# A minibinder against a Chthoniobacter response regulator receiver protein

The binder covered a face of the Chthoniobacter response regulator receiver protein formed by one helix and its neighbouring loops. Hydrophobic side chains ran along the helix, bordered by glutamates, while the loops were largely polar. The starting design, a helical minibinder of 70 residues, met this surface with its first and third helices and its C-terminal tail. All structures here were modelled, so every effect on binding is a prediction rather than a measurement.

Target sequence: MHGLKIAVVDDDDLIREVICETVRQSLAGAIVADYVSARQVFHEVETGTVDLLITNCHMPDMDGPTLVRSLRKQKHALPIIMISGSDDARRLGEEAGIDRFVAKHLIHPDLEDSLHALLEKPRAVAH

Starting binder sequence: MEEFKSFSEMIYVALKNYEEIAEIVEENKENPKEKLKEYIKELFPDLKPEDIDVVAEQWIKLLNALISPR

Structure prediction before any mutation:
Amino acid sequence: MHGLKIAVVDDDDLIREVICETVRQSLAGAIVADYVSARQVFHEVETGTVDLLITNCHMPDMDGPTLVRSLRKQKHALPIIMISGSDDARRLGEEAGIDRFVAKHLIHPDLEDSLHALLEKPRAVAH
Amino acid sequence: MEEFKSFSEMIYVALKNYEEIAEIVEENKENPKEKLKEYIKELFPDLKPEDIDVVAEQWIKLLNALISPR
């Protein structure tokens, strides 16, 4: 069984660390790779297997919506979560093609809920 | 890795207790760090004083980052 590969991009060191730890606590055995810039993550998605992307909205140089639009233009269908505290980030992310938006102050529990919703496996035993 | 238990794990504890931490800071604007250190001592009584100071500083920075409009 392969561990899921979760890419996290945020230029704020502290927020990026919080997101990574939330992923580790939520997804046992996940491989978490973090990046300070959208360009680093864009390259990683192009050349590797990334199962889910978590991105900020407003970042220097290349912002999250531009990153998302670029990945969707290249036909990458991977689940994308945007995390931001900005009022317009939900709209910008949804227009660019994200799957979920999480408000920054609601990383717990909304990020955890989003991860399970987007990576949920078919239930083998239901009751 | 006894010395940290780690920065990431301590930061995650702050996230899970966000509302309590925000309330402490809001109610003690003149001295929020000292009140957070009291709270941290209650949660982690075995932390050294220098580590409690660092954690309190990081928790204030985290709170400010979480409410940032970025």
């Amino acid at each position: 069984m392969h561990g899921l590969k979760i890419a996290v991009v945020d230029d704020d060191d502290l927020i990026r660390e919080v997101i990574c730890e939330t992923v580790r606590q939520s997804l046992a055995g996940a491989i978490v790779a973090d990046y300070v810039s959208a360009r680093q993550v864009f390259h990683e998605v192009e050349t590797g297997t990334v199962d889910l992307l978590i991105t900020n909205c407003h970042m220097p140089d290349m912002d999250g919506p531009t990153l998302v639009r670029s990945l969707r233009k290249q036909k990458h269908a991977l689940p994308i979560i945007m995390i931001s505290g900005s009022d317009d980030a939900r709209r910008l992310g949804e227009e660019a093609g994200i799957d979920r938006f999480v408000a920054k102050h609601l990383i717990h529990p909304d990020l955890e809920d989003s991860l399970h919703a987007l990576l949920e496996k078919p239930r083998a035993v239901a009751h | 890795m006894e010395e940290f238990k780690s920065f990431s794990e301590m930061i995650y504890v702050a996230l899970k207790n966000y509302e309590e931490i925000a309330e402490i800071v809001e109610e003690n604007k003149e001295n929020p760090k000292e009140k957070l250190k009291e709270y941290i001592k209650e949660l982690f009584p075995d932390l050294k004083p220098e580590d409690i100071d660092v954690v309190a500083e990081q928790w204030i920075k985290l709170l400010n980052a979480l409410i940032s409009p970025r």

Each mutant was made from, and compared with, the current lead, initially the starting design. Substitutions always refer to the binder.

## The two contact helices

The first mutant combined K61W and L66S in helix 3. Binder K61 had grazed target L14, and L66 had rested against target I15 and K104. The predicted effect was strongly negative. No reliable bound arrangement emerged; lost hydrophobic packing or the bulky tryptophan could have been responsible.

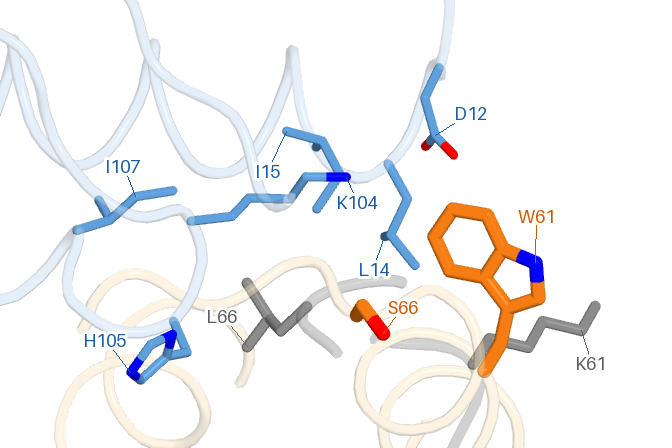
K61W and L66S, overlaid on the earlier design's pose near target L14, I15 and K104, with old side chains gray, new ones orange and target residues blue. Each close-up shows one of several predicted models, with close polar atoms joined by dashes; only those that persist from model to model count as bonds in the text.

E9I and P69N replaced a glutamate near the like-charged target E21 and a tail proline that brushed target G85 and S86. Predicted affinity was lower. Both new residues made only glancing contact, and binder F7 took over from S8 in packing against target E17. These shifts offered no clear explanation.

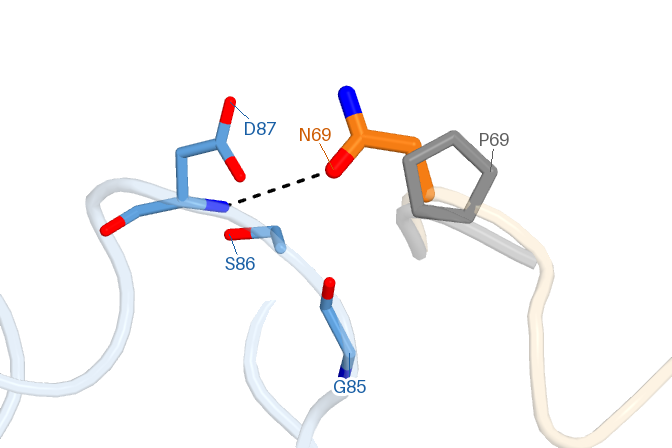
P69N beside target G85, S86 and D87.

I11L altered a helix 1 residue that lay against target L14 and V18. It was predicted to improve binding greatly, and the mutant became the current lead. Leucine kept those contacts and also reached target E17. Branching farther from the backbone, it probably fitted this patch better, and it also favors helices more than isoleucine does.

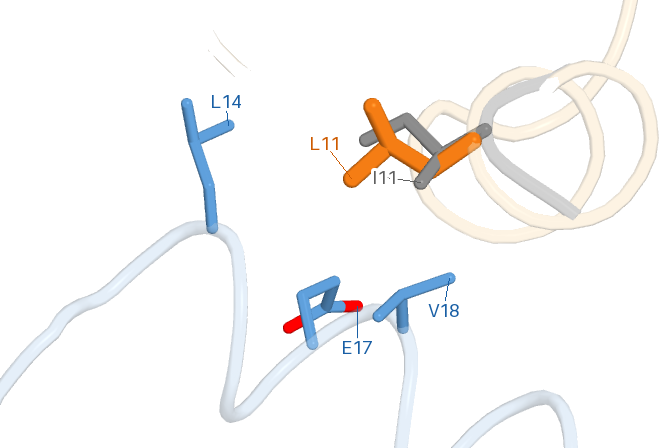
I11L among target L14, E17 and V18.

## The tail and adjoining helical surfaces

L66F was paired with R70Y. Binder L66 sat on target I15 and K104, while the terminal R70 formed a salt bridge with target D11 and hydrogen bonds, all involving backbone atoms, with H58, S84, G85 and S86. Predicted affinity fell sharply. Phenylalanine added contact with target H105, but tyrosine merely leaned on H58. Losing the polar network plausibly contributed, although the larger ring at 66 may also have fitted poorly.

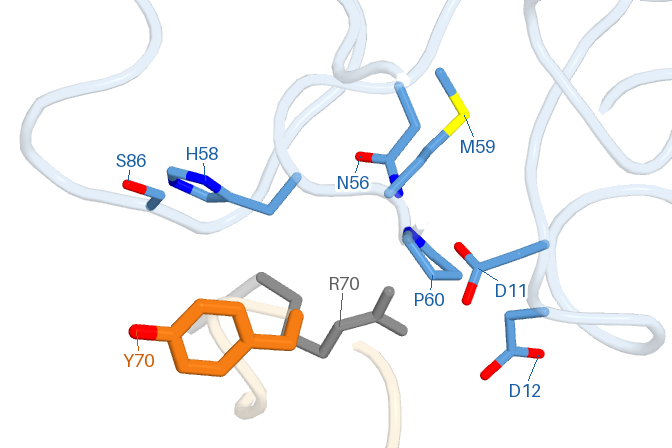
R70Y near target D11, H58 and S86.

L62V and P69L changed a helix 3 leucine covering target L14 and V18, along with the proline at the edge of target G85 and S86. The pair was predicted to impair binding severely. The model gave no dependable pose. Valine may have been too short for the hydrophobic patch, but its effect was not isolated.

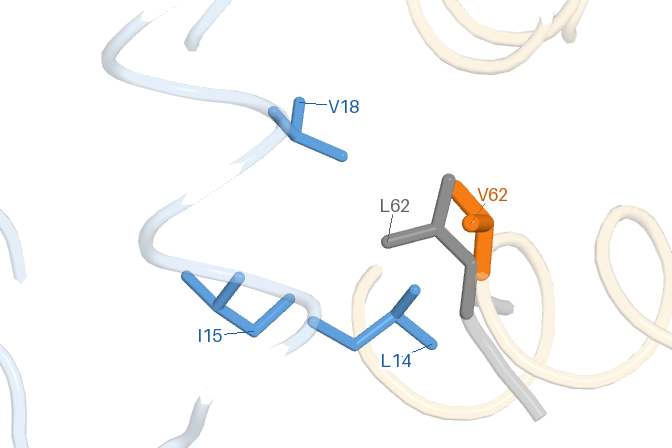
L62V facing target L14, I15 and V18.

Next came Y12L with R70L. Binder Y12 had lain across target E21, T22 and Q25 and hydrogen-bonded to E112; R70 had held target D11 and the nearby loops. The predicted effect was negative. Leucine at 12 retained only E21 and Q25. The salt bridge disappeared, and the backbones of binder residues 65, 68 and 70 bonded to target K104, perhaps compensating in part.

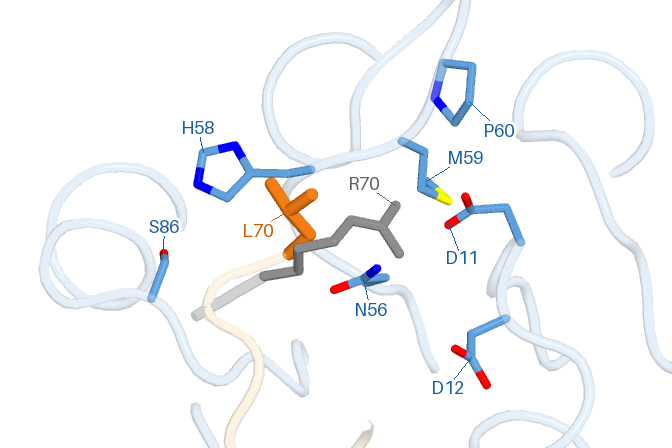
R70L near target D11, H58 and S86.

E9R and R70N removed both the acid beside target E21 and the arginine paired with target D11. Predicted affinity was essentially unchanged, so the current lead was kept. Binder R9 formed a salt bridge with E21, and backbone bonds to target K104 again replaced the tail's old network. These gains may have offset the loss; R70 was evidently not indispensable in the model.

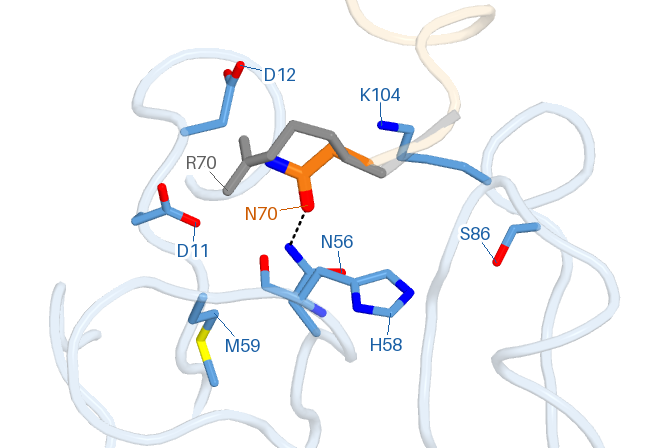
R70N with target D11, H58 and K104.

## Helix 1 and the supporting framework

L15Q changed the helix 1 leucine nestled among target V18, I107 and H108. It was predicted to impair binding. Glutamine kept these neighbours and added a hydrogen bond to the H108 backbone, which probably did not repay the cost of putting a polar amide in a largely hydrophobic site.

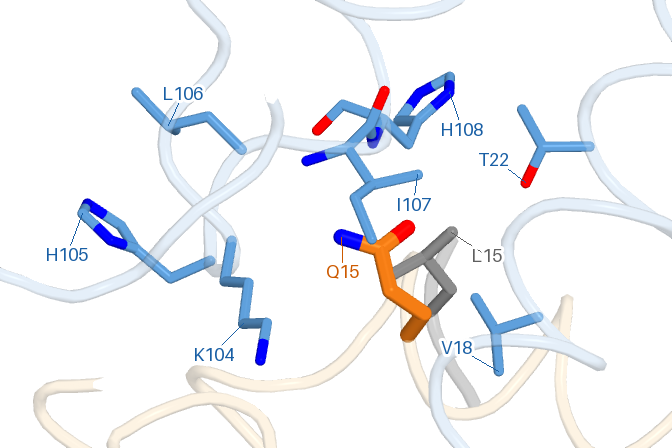
L15Q among target V18, I107 and H108.

L36I and P69G involved a helix 2 residue with no persistent target contact and the proline skimming target G85 and S86. The predicted effect was positive, and both were carried forward in the current lead. Their contacts stayed as before and did not explain the gain. Better internal packing or a more flexible tail was possible.

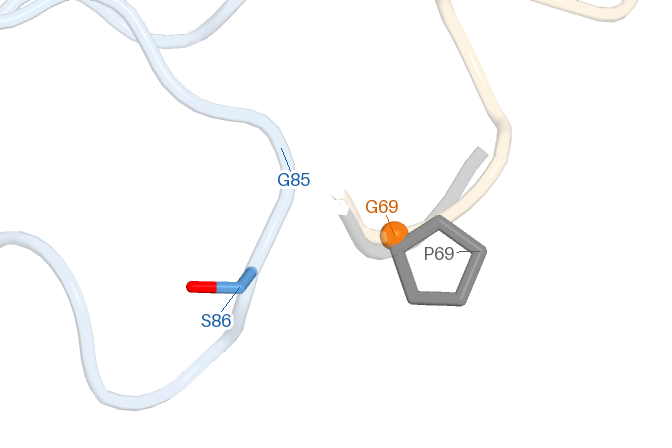
P69G next to target G85 and S86.

In the K16R and L62S mutant, the original lysine had touched target H108 and the leucine had covered target L14 and V18. Predicted affinity was far lower. No trustworthy complex was obtained. As with valine earlier, a smaller residue at 62 may have left the hydrophobic patch uncovered, though K16R could have contributed.

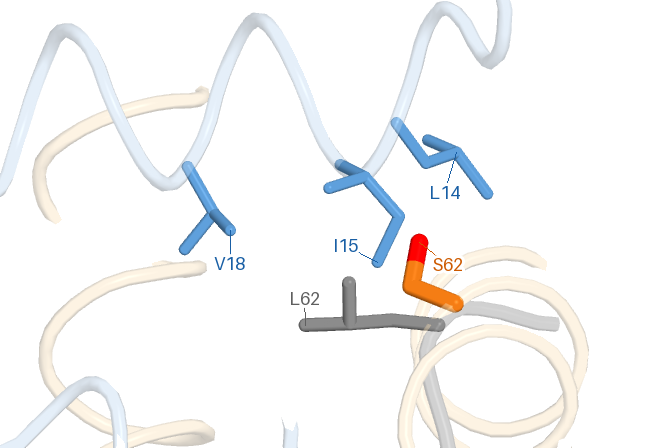
L62S, overlaid on the earlier design's pose, by target L14, I15 and V18.

K61T and R70L replaced the lysine just reaching target L14 and the arginine bonded to target D11 and the surrounding loops. Together they were predicted to impair binding heavily. Threonine settled against L14, but leucine only grazed target N56 and K104. Here the tail gained no replacement backbone bonds, which may explain the larger penalty than in the earlier R70L mutant.

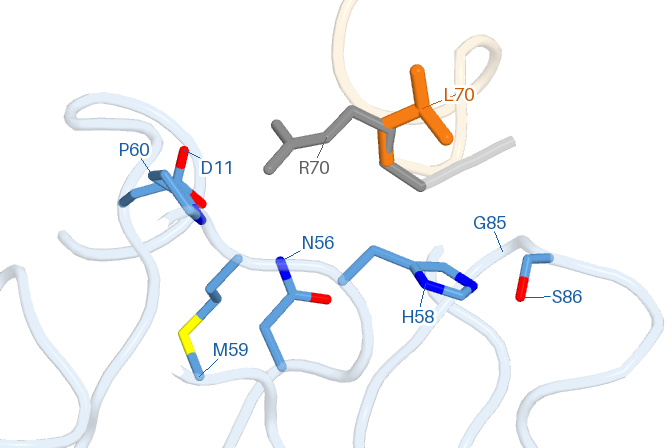
R70L near target D11, N56 and H58.

## The polar rim and hydrophobic centre

E9R was then tried alone, again replacing the glutamate close to target E21. The predicted effect was negative. This time arginine formed no salt bridge and only brushed target E21 and Q25, while binder S8 switched its hydrogen bond from target E21 to E17. Charge reversal apparently offered no dependable pairing here.

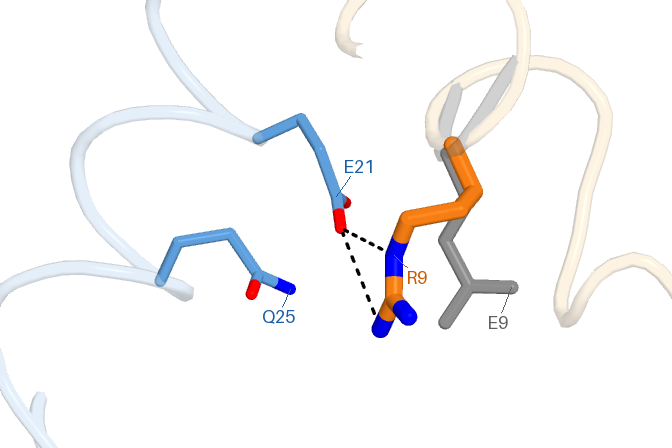
E9R beside target E21 and Q25.

Y12V shortened the residue spanning target E21, T22, Q25 and E112. It left predicted affinity about the same and was not adopted. Valine touched only E21. Binder K61 gained packing on target L14, F7 left target E17, and S8 again switched partners. The tyrosine's contacts therefore seemed replaceable.

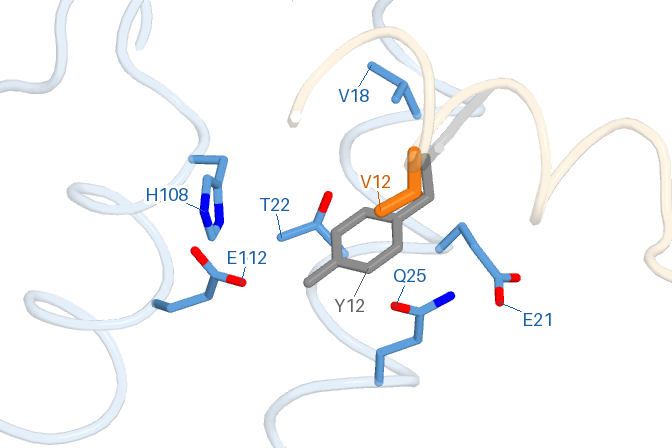
Y12V with target E21, T22, Q25 and E112.

The same Y12V substitution was combined with L66F, at the leucine resting on target I15 and K104. Predicted affinity dropped. Valine again met only target E21, phenylalanine extended to target H105, and binder F7 lost contact with target L14 and E17. Since Y12V alone had been neutral, L66F was the likelier cause, its ring perhaps shifting how the helices sat.

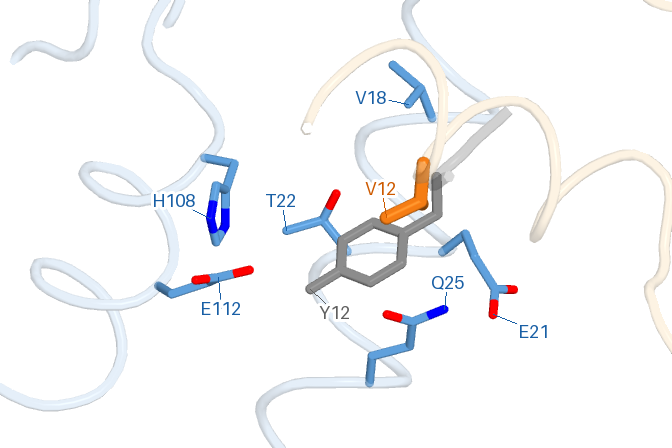
Y12V facing target E21, T22 and Q25.

Y18R and Q58R replaced a helix 1 tyrosine lying on target H105 and a helix 3 glutamine in slight contact with target L14. They were predicted to improve binding, and this mutant became the current lead. Binder R18 hydrogen-bonded to the backbone of target H105 and H108, while R58 lay along target L14 and formed a salt bridge with E17. Arginine's reach and charged tip probably suited these borders, though neither substitution was tested separately.

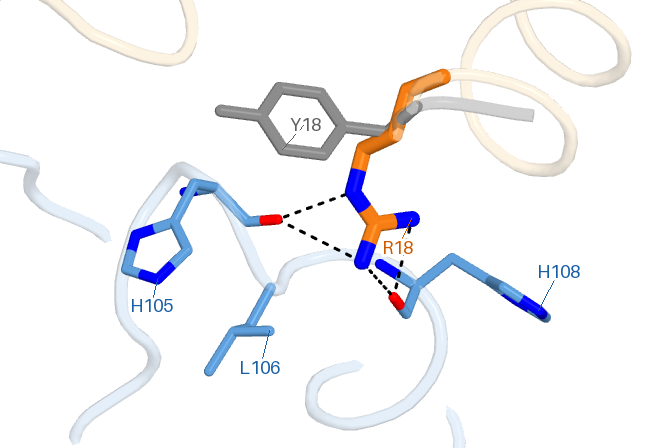
Y18R by target H105, L106 and H108.

L15Q returned alongside K16R, altering the leucine among target V18, I107 and H108 and the lysine against H108. The predicted effect was negative. Glutamine again bonded to the H108 backbone, and arginine added a hydrogen bond to H108 and a salt bridge with target E112. These bonds apparently could not make up for the lost leucine.

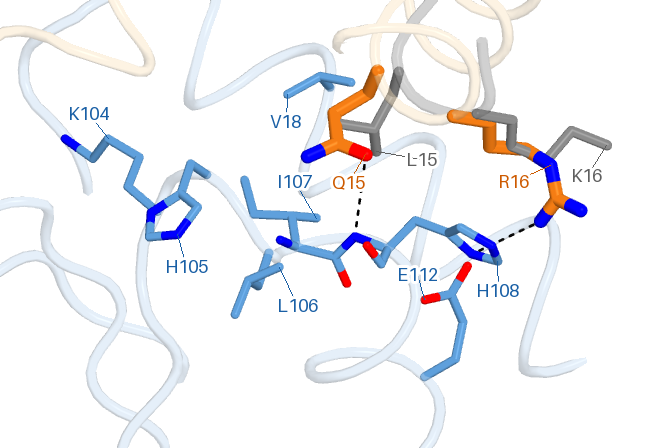
L15Q and K16R near target V18, I107, H108 and E112.

L11V and L15A trimmed the binder leucines that met on target V18, one also touching target L14 and E17, the other I107 and H108. Predicted affinity was much lower. The binder could not be placed with confidence, probably because too much hydrophobic surface had been removed.

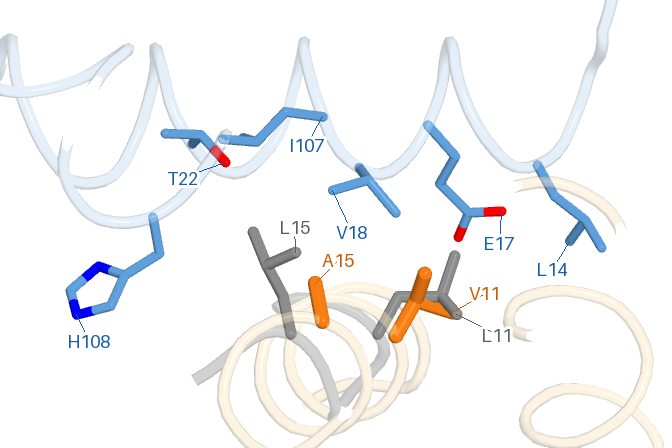
L11V and L15A with target L14, V18, I107 and H108.

Another mutant joined L15Q, at the site formed by target V18, I107 and H108, with L47A, in a loop lacking sustained target contact. It was predicted to impair binding markedly. Glutamine behaved as before, and binder R70 lost its backbone bond to target K104. The penalty exceeded that of L15Q alone in an earlier lead, suggesting that L47 might support the binder's fold.

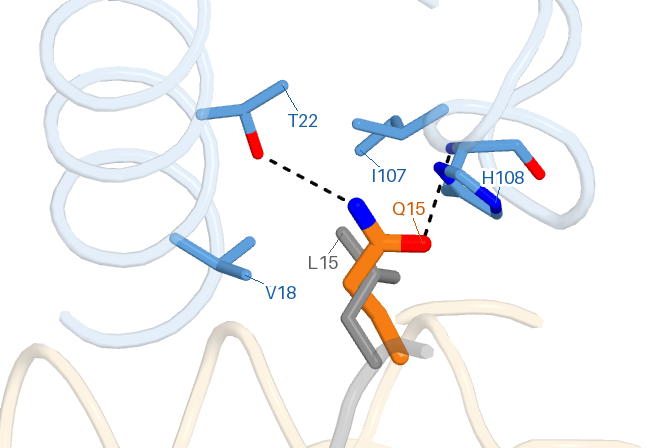
L15Q near target V18, T22, I107 and H108.

L11V and Y12F changed the leucine on target L14, E17 and V18 and the tyrosine bonded to target E112. The predicted effect was large and negative. Phenylalanine kept the tyrosine's packing without its hydrogen bond. Valine no longer reached L14, where binder L62 gained contact and R58 lost it. Because position 12 had tolerated valine, shortening residue 11 was the more probable cause.

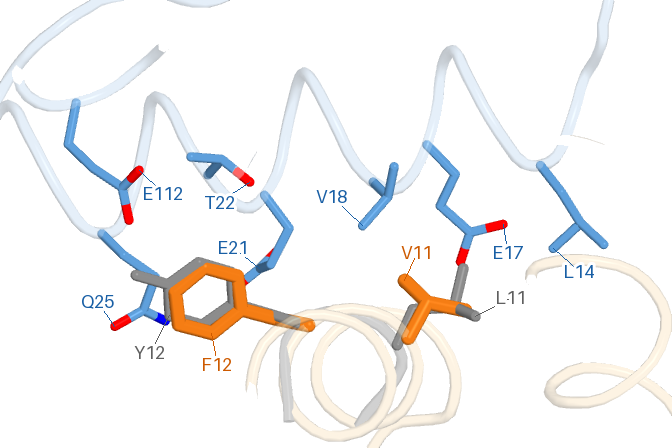
L11V and Y12F along target L14, V18, E21 and E112.

## The interface as a whole

The best design overall carried I11L, Y18R, L36I, Q58R and P69G, and its predicted affinity was far higher than that of the starting design. Its interface was modelled with confidence.

Final binder sequence: MEEFKSFSEMLYVALKNREEIAEIVEENKENPKEKIKEYIKELFPDLKPEDIDVVAERWIKLLNALISGR

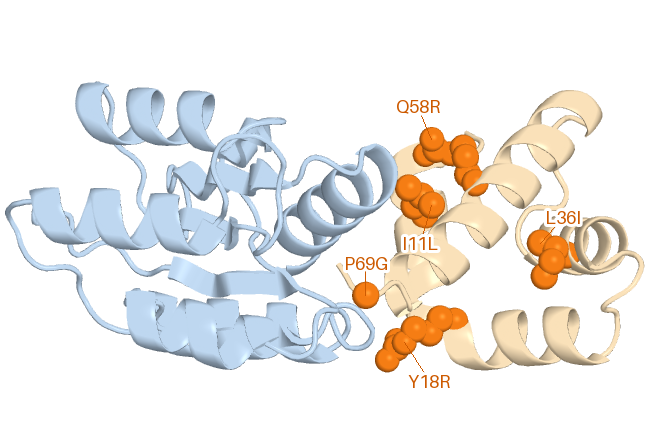
The final complex, with the target pale blue, the binder pale orange and side chains that differ from the start as orange spheres.

The predictions favored leucines at binder positions 11, 15, 62 and 66, covering target L14, I15, V18 and I107. The evidence was clearest at 11 and 15, whereas 62 and 66 were changed only in pairs. Smaller or polar residues at these positions, and phenylalanine at 66, were best avoided, even when they added contacts.

Around that centre, the models favored arginines at binder 18 and 58 together, reaching the backbone of target H105 and H108 and the charge of E17. Binder R70, paired with target D11, was worth keeping, although one asparagine mutant broke even. Position 12 tolerated a smaller side chain, and reversing the charge at 9 brought no predicted benefit. Isoleucine at 36 and glycine at 69 were favored as a pair, while shrinking L47 looked risky despite its lack of steady target contact.